A proline sits in a loop of long-chain fatty acid–CoA ligase from Bacteroidota, next to a tyrosine and among helices bearing both nonpolar and charged side chains. This surface was the target for a nanobody of 119 residues. Every structure described here was modelled, and every effect on binding comes from a calculated assessment of the interface rather than from an experiment.

Target sequence: MLLTASGQNVYPEEIEARLNNLPYVAESVVLLRDLRLVALVYPDMAAVNADQITPEKLDAIMHENRETLNKSVANYEKISAIELVDNEFEKTPKKSIKRFLYS

Starting nanobody: QVQLVESGGGLVQAGGTLKLSCAASGSSIIPLYMAWYRQAPGKQRELVASIYRRGKIYYADSVKGRFTISKDNAENTLYLRMNSLKPEDTAVYYCKALIRRGGDIDFYWGQGTQVTVSS

Co-folded model of the target and the binder:
């Protein structure tokens, strides 16, 4: 659970589940940075490579993914940016993402 | 230019079946990803099902087991077979596609087809 500047609760796992169903998203972590929601995204690189998606086009796809997500969530749940990461997120032995490493 | 045209919507009784189609047209297009979205009056547009060119498929939990997404690559046509329809499936259904044409890759939306499921 994340607490917004306006005092509303955000459940990042719910937003992440929606992001993970959008094209070329493999994993995501939603977190607060400077009181704004930001999504870190590890792309589905197998699909990216198979479809020969350039970095410029991948950024454009993620911009559209952000817009699509934001139309499906409440105003206080809207993410301000998607930032691509180069590596899979580190996980606990139970396969949960170690969120504290990315804050 | 690229166009997506949906068809197959209509009025059906609860428990019924419909098959939606979305034809993608344009010179030398390759659809990389295609999806069905829906929007009920007063609600936000939601992803229903999607399919990659290579066949990876997603279904929303609300339709899993009742809806089947498929495609015909030769005709660049996306399908949604909707079984066991419920009144809550009433919505405008939109086709969305990520399409390569030449050096360009862009998203496109269709104009939608109305599905109405009565009592």

Residues are numbered sequentially along each chain, not by an antibody convention. In the starting model, the nanobody's three binding loops, CDR1 to CDR3, gathered around target P23 and Y24 and reached the nearby helices, while framework residues met target N21 and the stretch from T68 to V73. Each new design was made from the best design so far and compared with it.

The first design carried Y33R, replacing a CDR1 tyrosine that rested against target P23. Predicted binding was greatly reduced, and the starting design was kept. The variant could not be placed on the target with confidence, so its contacts were unknown. A flexible, charged arginine was probably a poor substitute for an aromatic face against the proline ring.

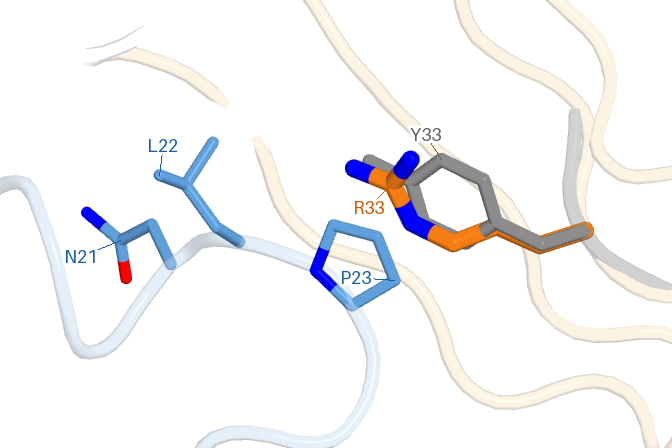
Y33R, with the variant laid onto the earlier design's pose, showing the old side chain in gray, the new one in orange and target N21, L22 and P23 in blue. Each close-up shows one of several predicted models, with close polar atoms joined by dashes; only those that persist from model to model count as bonds in the text.

In CDR2, R54I replaced an arginine that lay against target A50 and formed a salt bridge with target D51. Predicted affinity increased, making this the best design so far. The isoleucine settled against target A47, and the neighbouring binder residue R53 gained a hydrogen bond to the backbone of target A50. A compact nonpolar side chain seemed to suit this alanine-bearing helix, and the new contacts apparently outweighed the lost salt bridge.

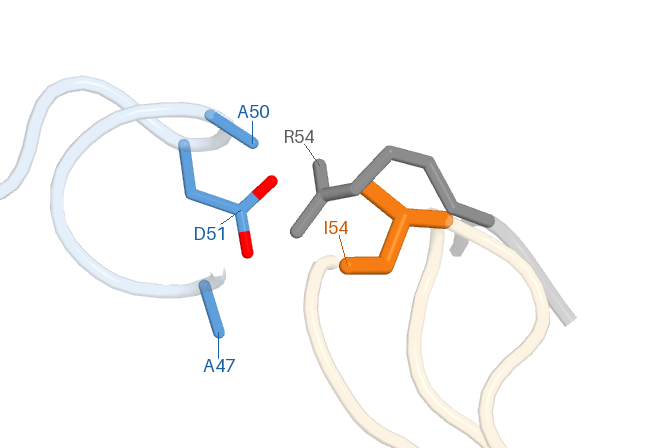
R54I beside target A47, A50 and D51.

With I54 in place, I105F put an aromatic ring where a CDR3 isoleucine had touched target K57. The design came out behind in the prediction and was set aside. The phenylalanine reached target I53 as well as K57, but binder R100 lost its hydrogen bond to the backbone of target Q52. Accommodating the larger ring may have shifted the loop at that bond's expense.

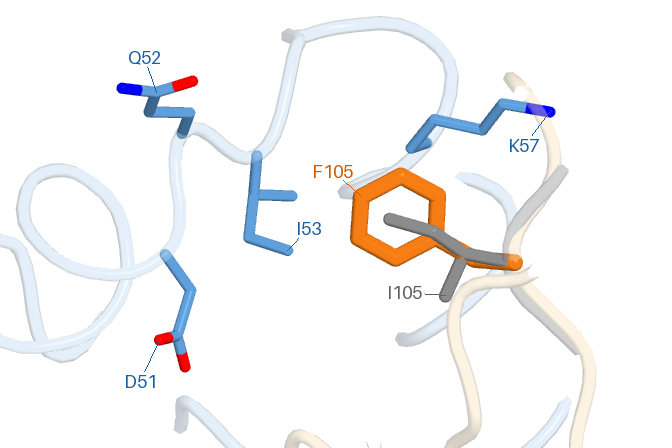
I105F with target D51, Q52, I53 and K57.

S50A removed the hydroxyl from a CDR2 serine that had no consistent contact with the target. The substitution was expected to hurt binding, and serine was retained. Alanine likewise made no lasting contact, while a salt bridge between binder D104 and target K57 disappeared. An indirect effect on loop shape was possible, but the local contacts did not explain the result.

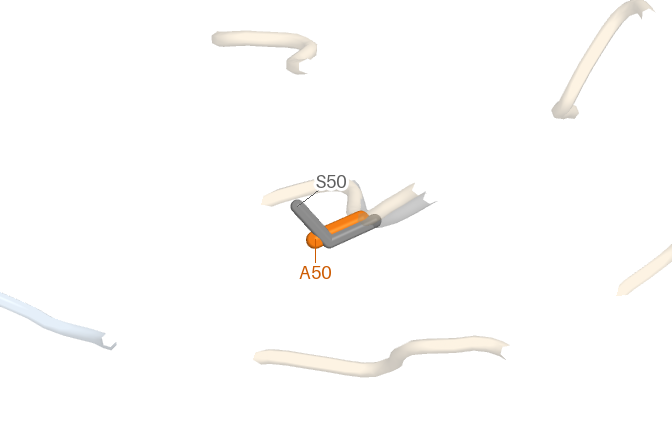
S50A, with no target residue near enough to be drawn.

I54Y exchanged the CDR2 isoleucine lying against target A47 for tyrosine. Predicted affinity decreased, so isoleucine stayed. Tyrosine kept the A47 contact and added a hydrogen bond to target D44, so the contacts alone did not account for the decline. Since isoleucine had also outperformed arginine, the position may have preferred a compact hydrophobic group to a long side chain with a polar tip.

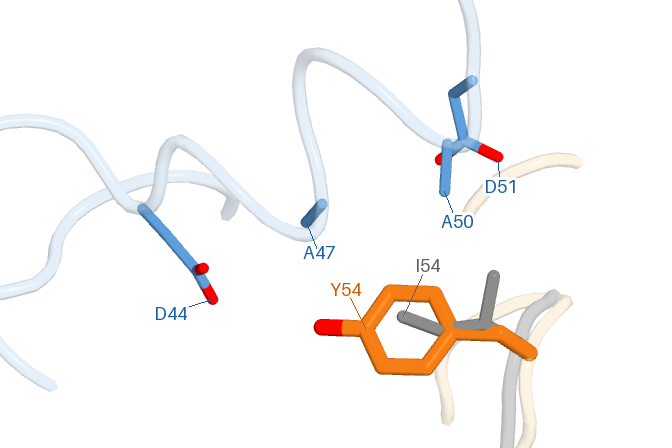
I54Y among target D44, A47, A50 and D51.

The next design combined L32F and Y33Q in CDR1, where the leucine had touched target D51 and the tyrosine target P23. It fell far behind in the prediction, and neither substitution was kept. No reliable binding arrangement emerged. Loss of the ring at position 33 was a plausible cause, given Y33R, although the added bulk at position 32 could also have contributed.

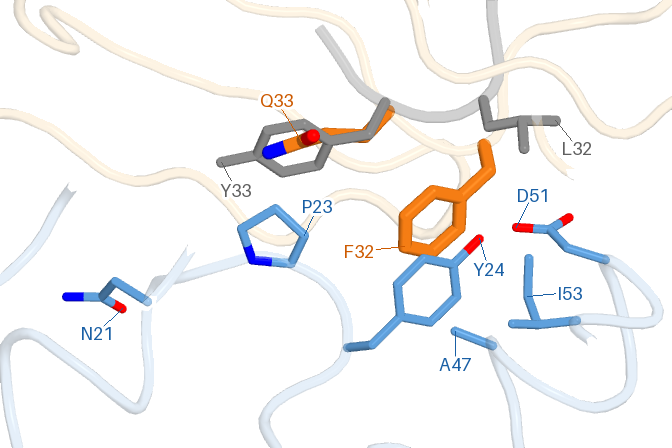
L32F and Y33Q with target N21, P23, Y24, A47, D51 and I53.

Y52T in CDR2 was paired with F107M in CDR3. The tyrosine had lain against target Y24 and A47 and hydrogen-bonded to the Y24 backbone, while the phenylalanine had spanned target P23, I61 and E64. Predicted binding was reduced, and the pair was dropped. T52 had no stable partner, and M107 reached only E64. Binder Y33 gained a hydrogen bond to the backbone of target N21, but binder I54, K56 and Y58 lost, respectively, their packing with target A47, salt bridge with D44 and hydrogen bond to N21. The aromatic rings may have helped to seat their neighbours, though their effects could not be separated.

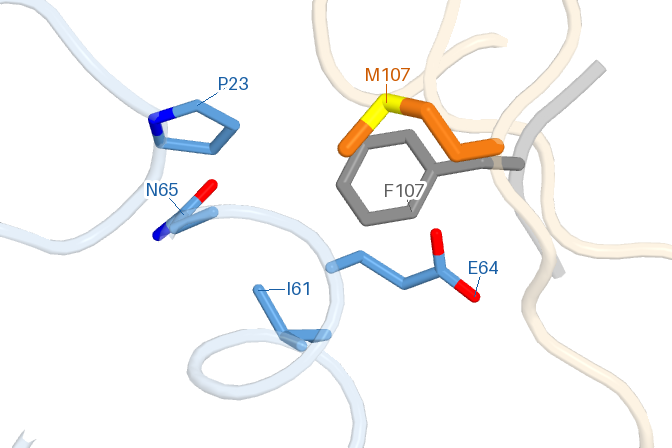
F107M beside target P23, I61, E64 and N65.

Y33D and Y52F together altered the tyrosine resting on target P23 and the one that engaged target Y24 and A47. Predicted affinity decreased sharply, and both tyrosines were retained. D33 and F52 each touched P23, and binder I105 and D106 gained a backbone hydrogen bond and a salt bridge, respectively, with target K57. However, binder L47 parted from target N21, I54 left A47, and R53 lost its bond to the A50 backbone. Placing a charge against the proline and removing the hydroxyl at position 52 were both plausible costs.

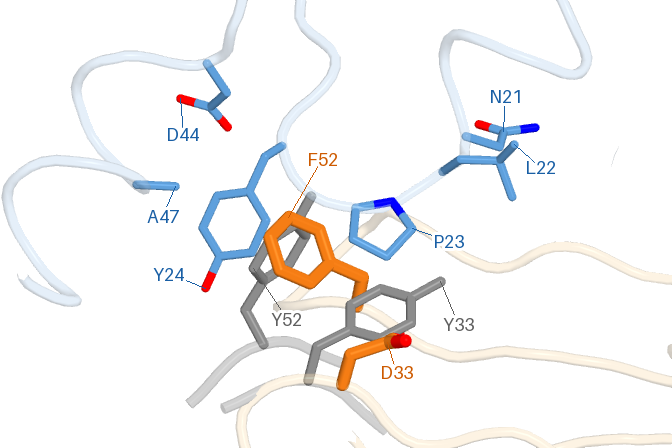
Y52F and Y33D with target N21, L22, P23, Y24, D44 and A47.

In CDR3, K96R was combined with L98I. The lysine had formed a salt bridge with target E64 and a hydrogen bond to T68, and the leucine had contacted target Y24 and I61. This design came out ahead in the prediction, and both substitutions were carried forward with I54. R96 kept the salt bridge and also lay along E64, although the T68 bond was absent. I98 now met target P23, which binder F107 no longer touched. A broader contact with the glutamate or a better fit of the branched isoleucine could have been responsible, but neither was tested alone.

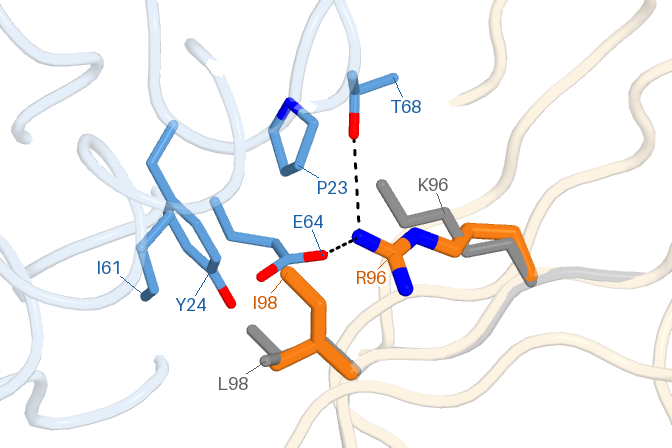
K96R and L98I with target P23, Y24, I61, E64 and T68.

On that background, Y33W replaced the CDR1 tyrosine on target P23 with tryptophan. Predicted binding was improved, and this became the best design so far. W33 stayed on the proline, binder I98 gained contact with target Y24, and binder F107 returned to P23. Framework Y37 lost its contact with target T68, and binder R96 no longer lay along E64, though it held the salt bridge and hydrogen-bonded to T68. The wider aromatic face probably covered the proline better and helped the surrounding nonpolar residues fit together.

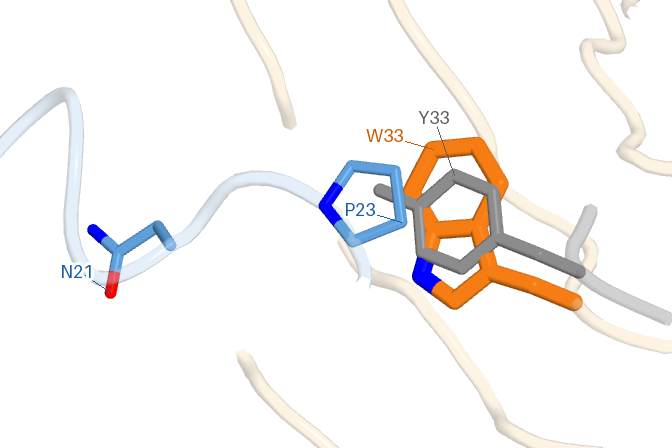
Y33W beside target N21 and P23.

W33I and R53M then replaced the tryptophan on target P23 and a CDR2 arginine that bonded to the backbone of target A50 and paired with D51. A large drop in predicted affinity followed, and the design was discarded. The model gave no trustworthy placement from which to read contacts. The result was consistent with position 33 needing a ring rather than hydrophobicity alone, but removal of the arginine's charge might also have explained it.

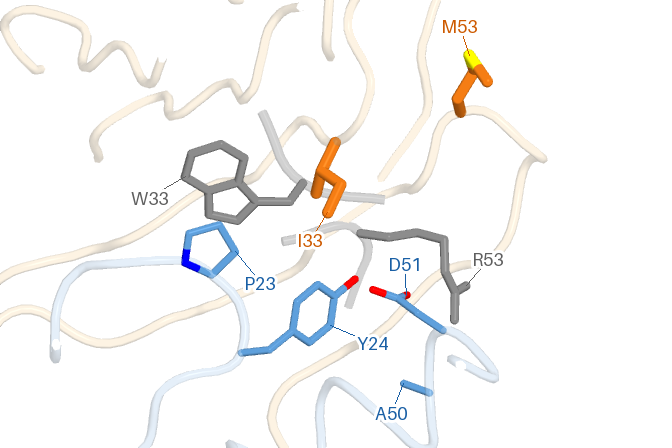
W33I and R53M with target P23, Y24, A50 and D51.

R53K and R100K exchanged two arginines for lysines. Binder R53 had engaged target A50 and D51, while R100 in CDR3 had hydrogen-bonded to the backbone of target D51 and Q52. The pair was expected to hurt binding, so both arginines stayed. K53 preserved the D51 salt bridge without the backbone bond, and K100 made no persistent contact. Positive charge alone seemed insufficient, perhaps because arginine's flat guanidinium group can donate hydrogen bonds across a wider span than lysine's amine.

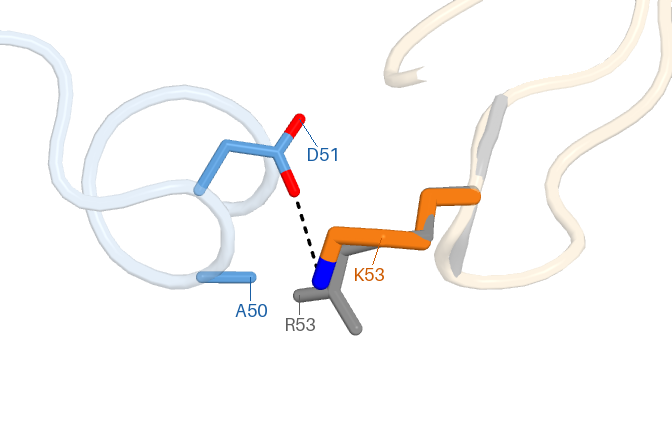
R53K beside target A50 and D51.

F107R introduced a charge in place of the CDR3 ring that touched target P23, I61 and E64. In the prediction it came out far behind, and it was not adopted. The arginine lay against E64 and formed a salt bridge with it, but left P23 and I61, while binder R96 lost its hydrogen bond to target T68. Pairing with a glutamate already served by R96 probably could not repay the lost nonpolar packing.

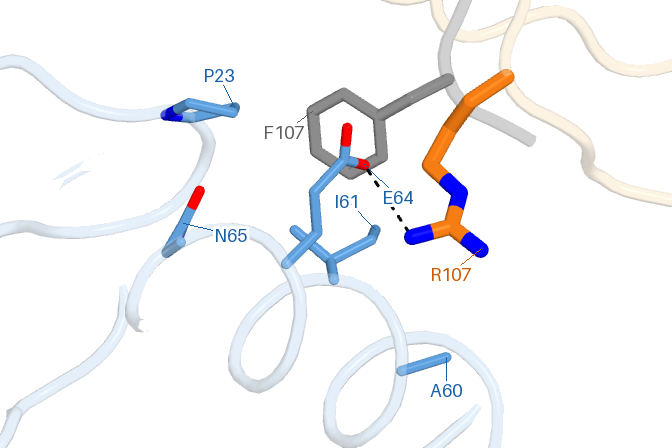
F107R with target P23, A60, I61, E64 and N65.

Another design joined Y58G in CDR2 with G103L in CDR3. The tyrosine had rested against target N21 and hydrogen-bonded to it, whereas the glycine had only grazed target K57. Predicted binding was essentially unchanged, and the best design so far stood. G58 had no regular contact, while the backbone of L103 formed a hydrogen bond to K57. Either a loss and a gain cancelled, or neither position mattered much.

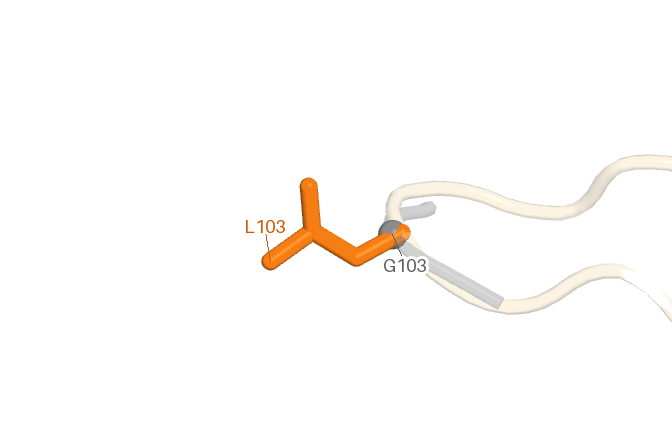
G103L, with no target residue close enough to appear.

F107H placed a smaller, more polar ring where phenylalanine met target P23, I61 and E64. Predicted affinity decreased steeply, and phenylalanine was kept. Histidine touched I61 and E64 but missed P23, as methionine and arginine had. That contact was unlikely to be the whole explanation, since the K96R and L98I design had advanced without it. More probably, the position needed a large nonpolar ring for the patch as a whole.

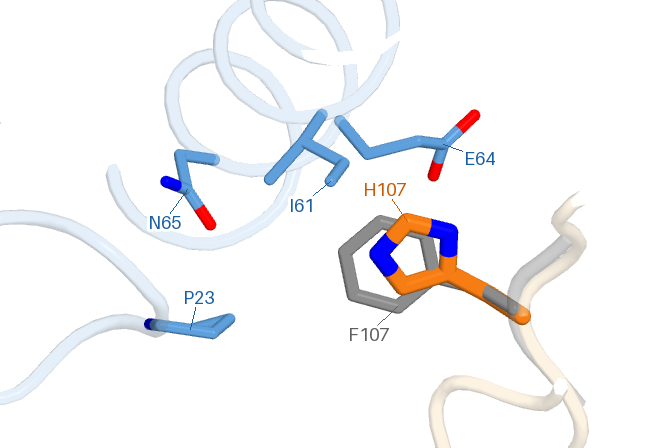
F107H beside target P23, I61, E64 and N65.

I98M lengthened the CDR3 side chain that lay against target P23 and Y24. Predicted binding was reduced, leaving isoleucine in place. Methionine kept those contacts and reached target I61, and binder Y52 gained contact with P23, so the contacts did not explain the decline. One possibility was that isoleucine, branched close to the backbone, cost less to hold in position than a flexible methionine.

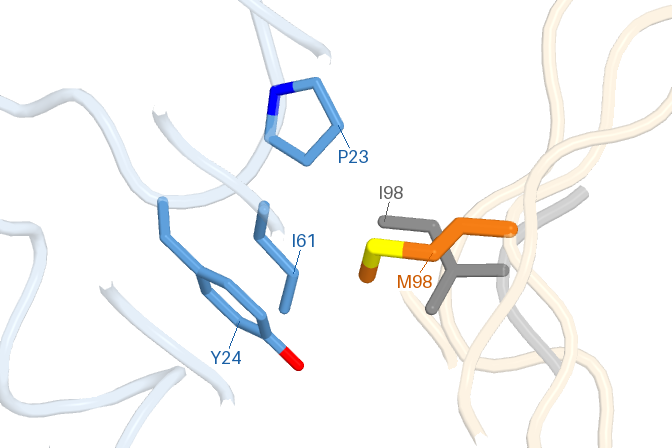
I98M with target P23, Y24 and I61.

The best design overall carried Y33W, R54I, K96R and L98I. It came out far ahead of the starting nanobody in the prediction, and its interface was modelled with confidence.

Final nanobody: QVQLVESGGGLVQAGGTLKLSCAASGSSIIPLWMAWYRQAPGKQRELVASIYRIGKIYYADSVKGRFTISKDNAENTLYLRMNSLKPEDTAVYYCRAIIRRGGDIDFYWGQGTQVTVSS

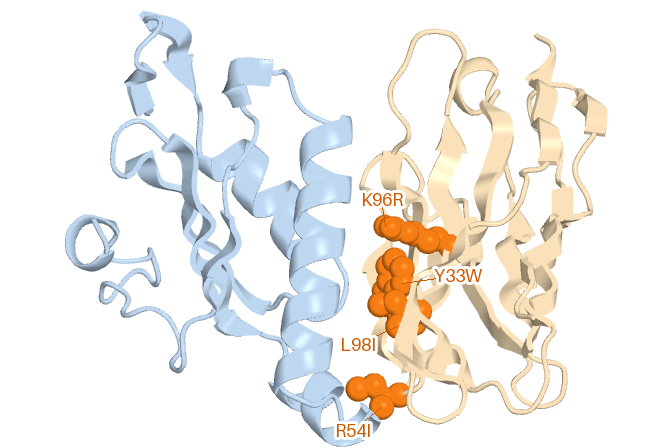
The whole final complex, with the target in pale blue, the binder in pale orange and the side chains that differ from the start as orange spheres.

Taken together, the predictions favored an aromatic and nonpolar cluster around target P23 and Y24. Binder position 33 did best with tryptophan, and every design lacking an aromatic ring there fared far worse. Phenylalanine was preferred at 107, between the proline and the helix bearing I61 and E64. Isoleucine at 98 and tyrosine at 52 completed the cluster, although the evidence for the tyrosine came only from paired substitutions. Nearby, compact isoleucine at 54 suited target A47.

Around this core, the predictions favored arginines at binder positions 53 and 100, facing target D51 and the adjacent backbone, and at 96, facing target E64, again on paired evidence. They argued against charged or small polar replacements at 33 and 107, tyrosine at 54, methionine at 98, phenylalanine at 105 and alanine in place of serine at 50. An extra hydrogen bond or salt bridge was no guarantee of higher predicted affinity, and the favored designs kept their aromatic rings at the centre of the site and their charges around its rim.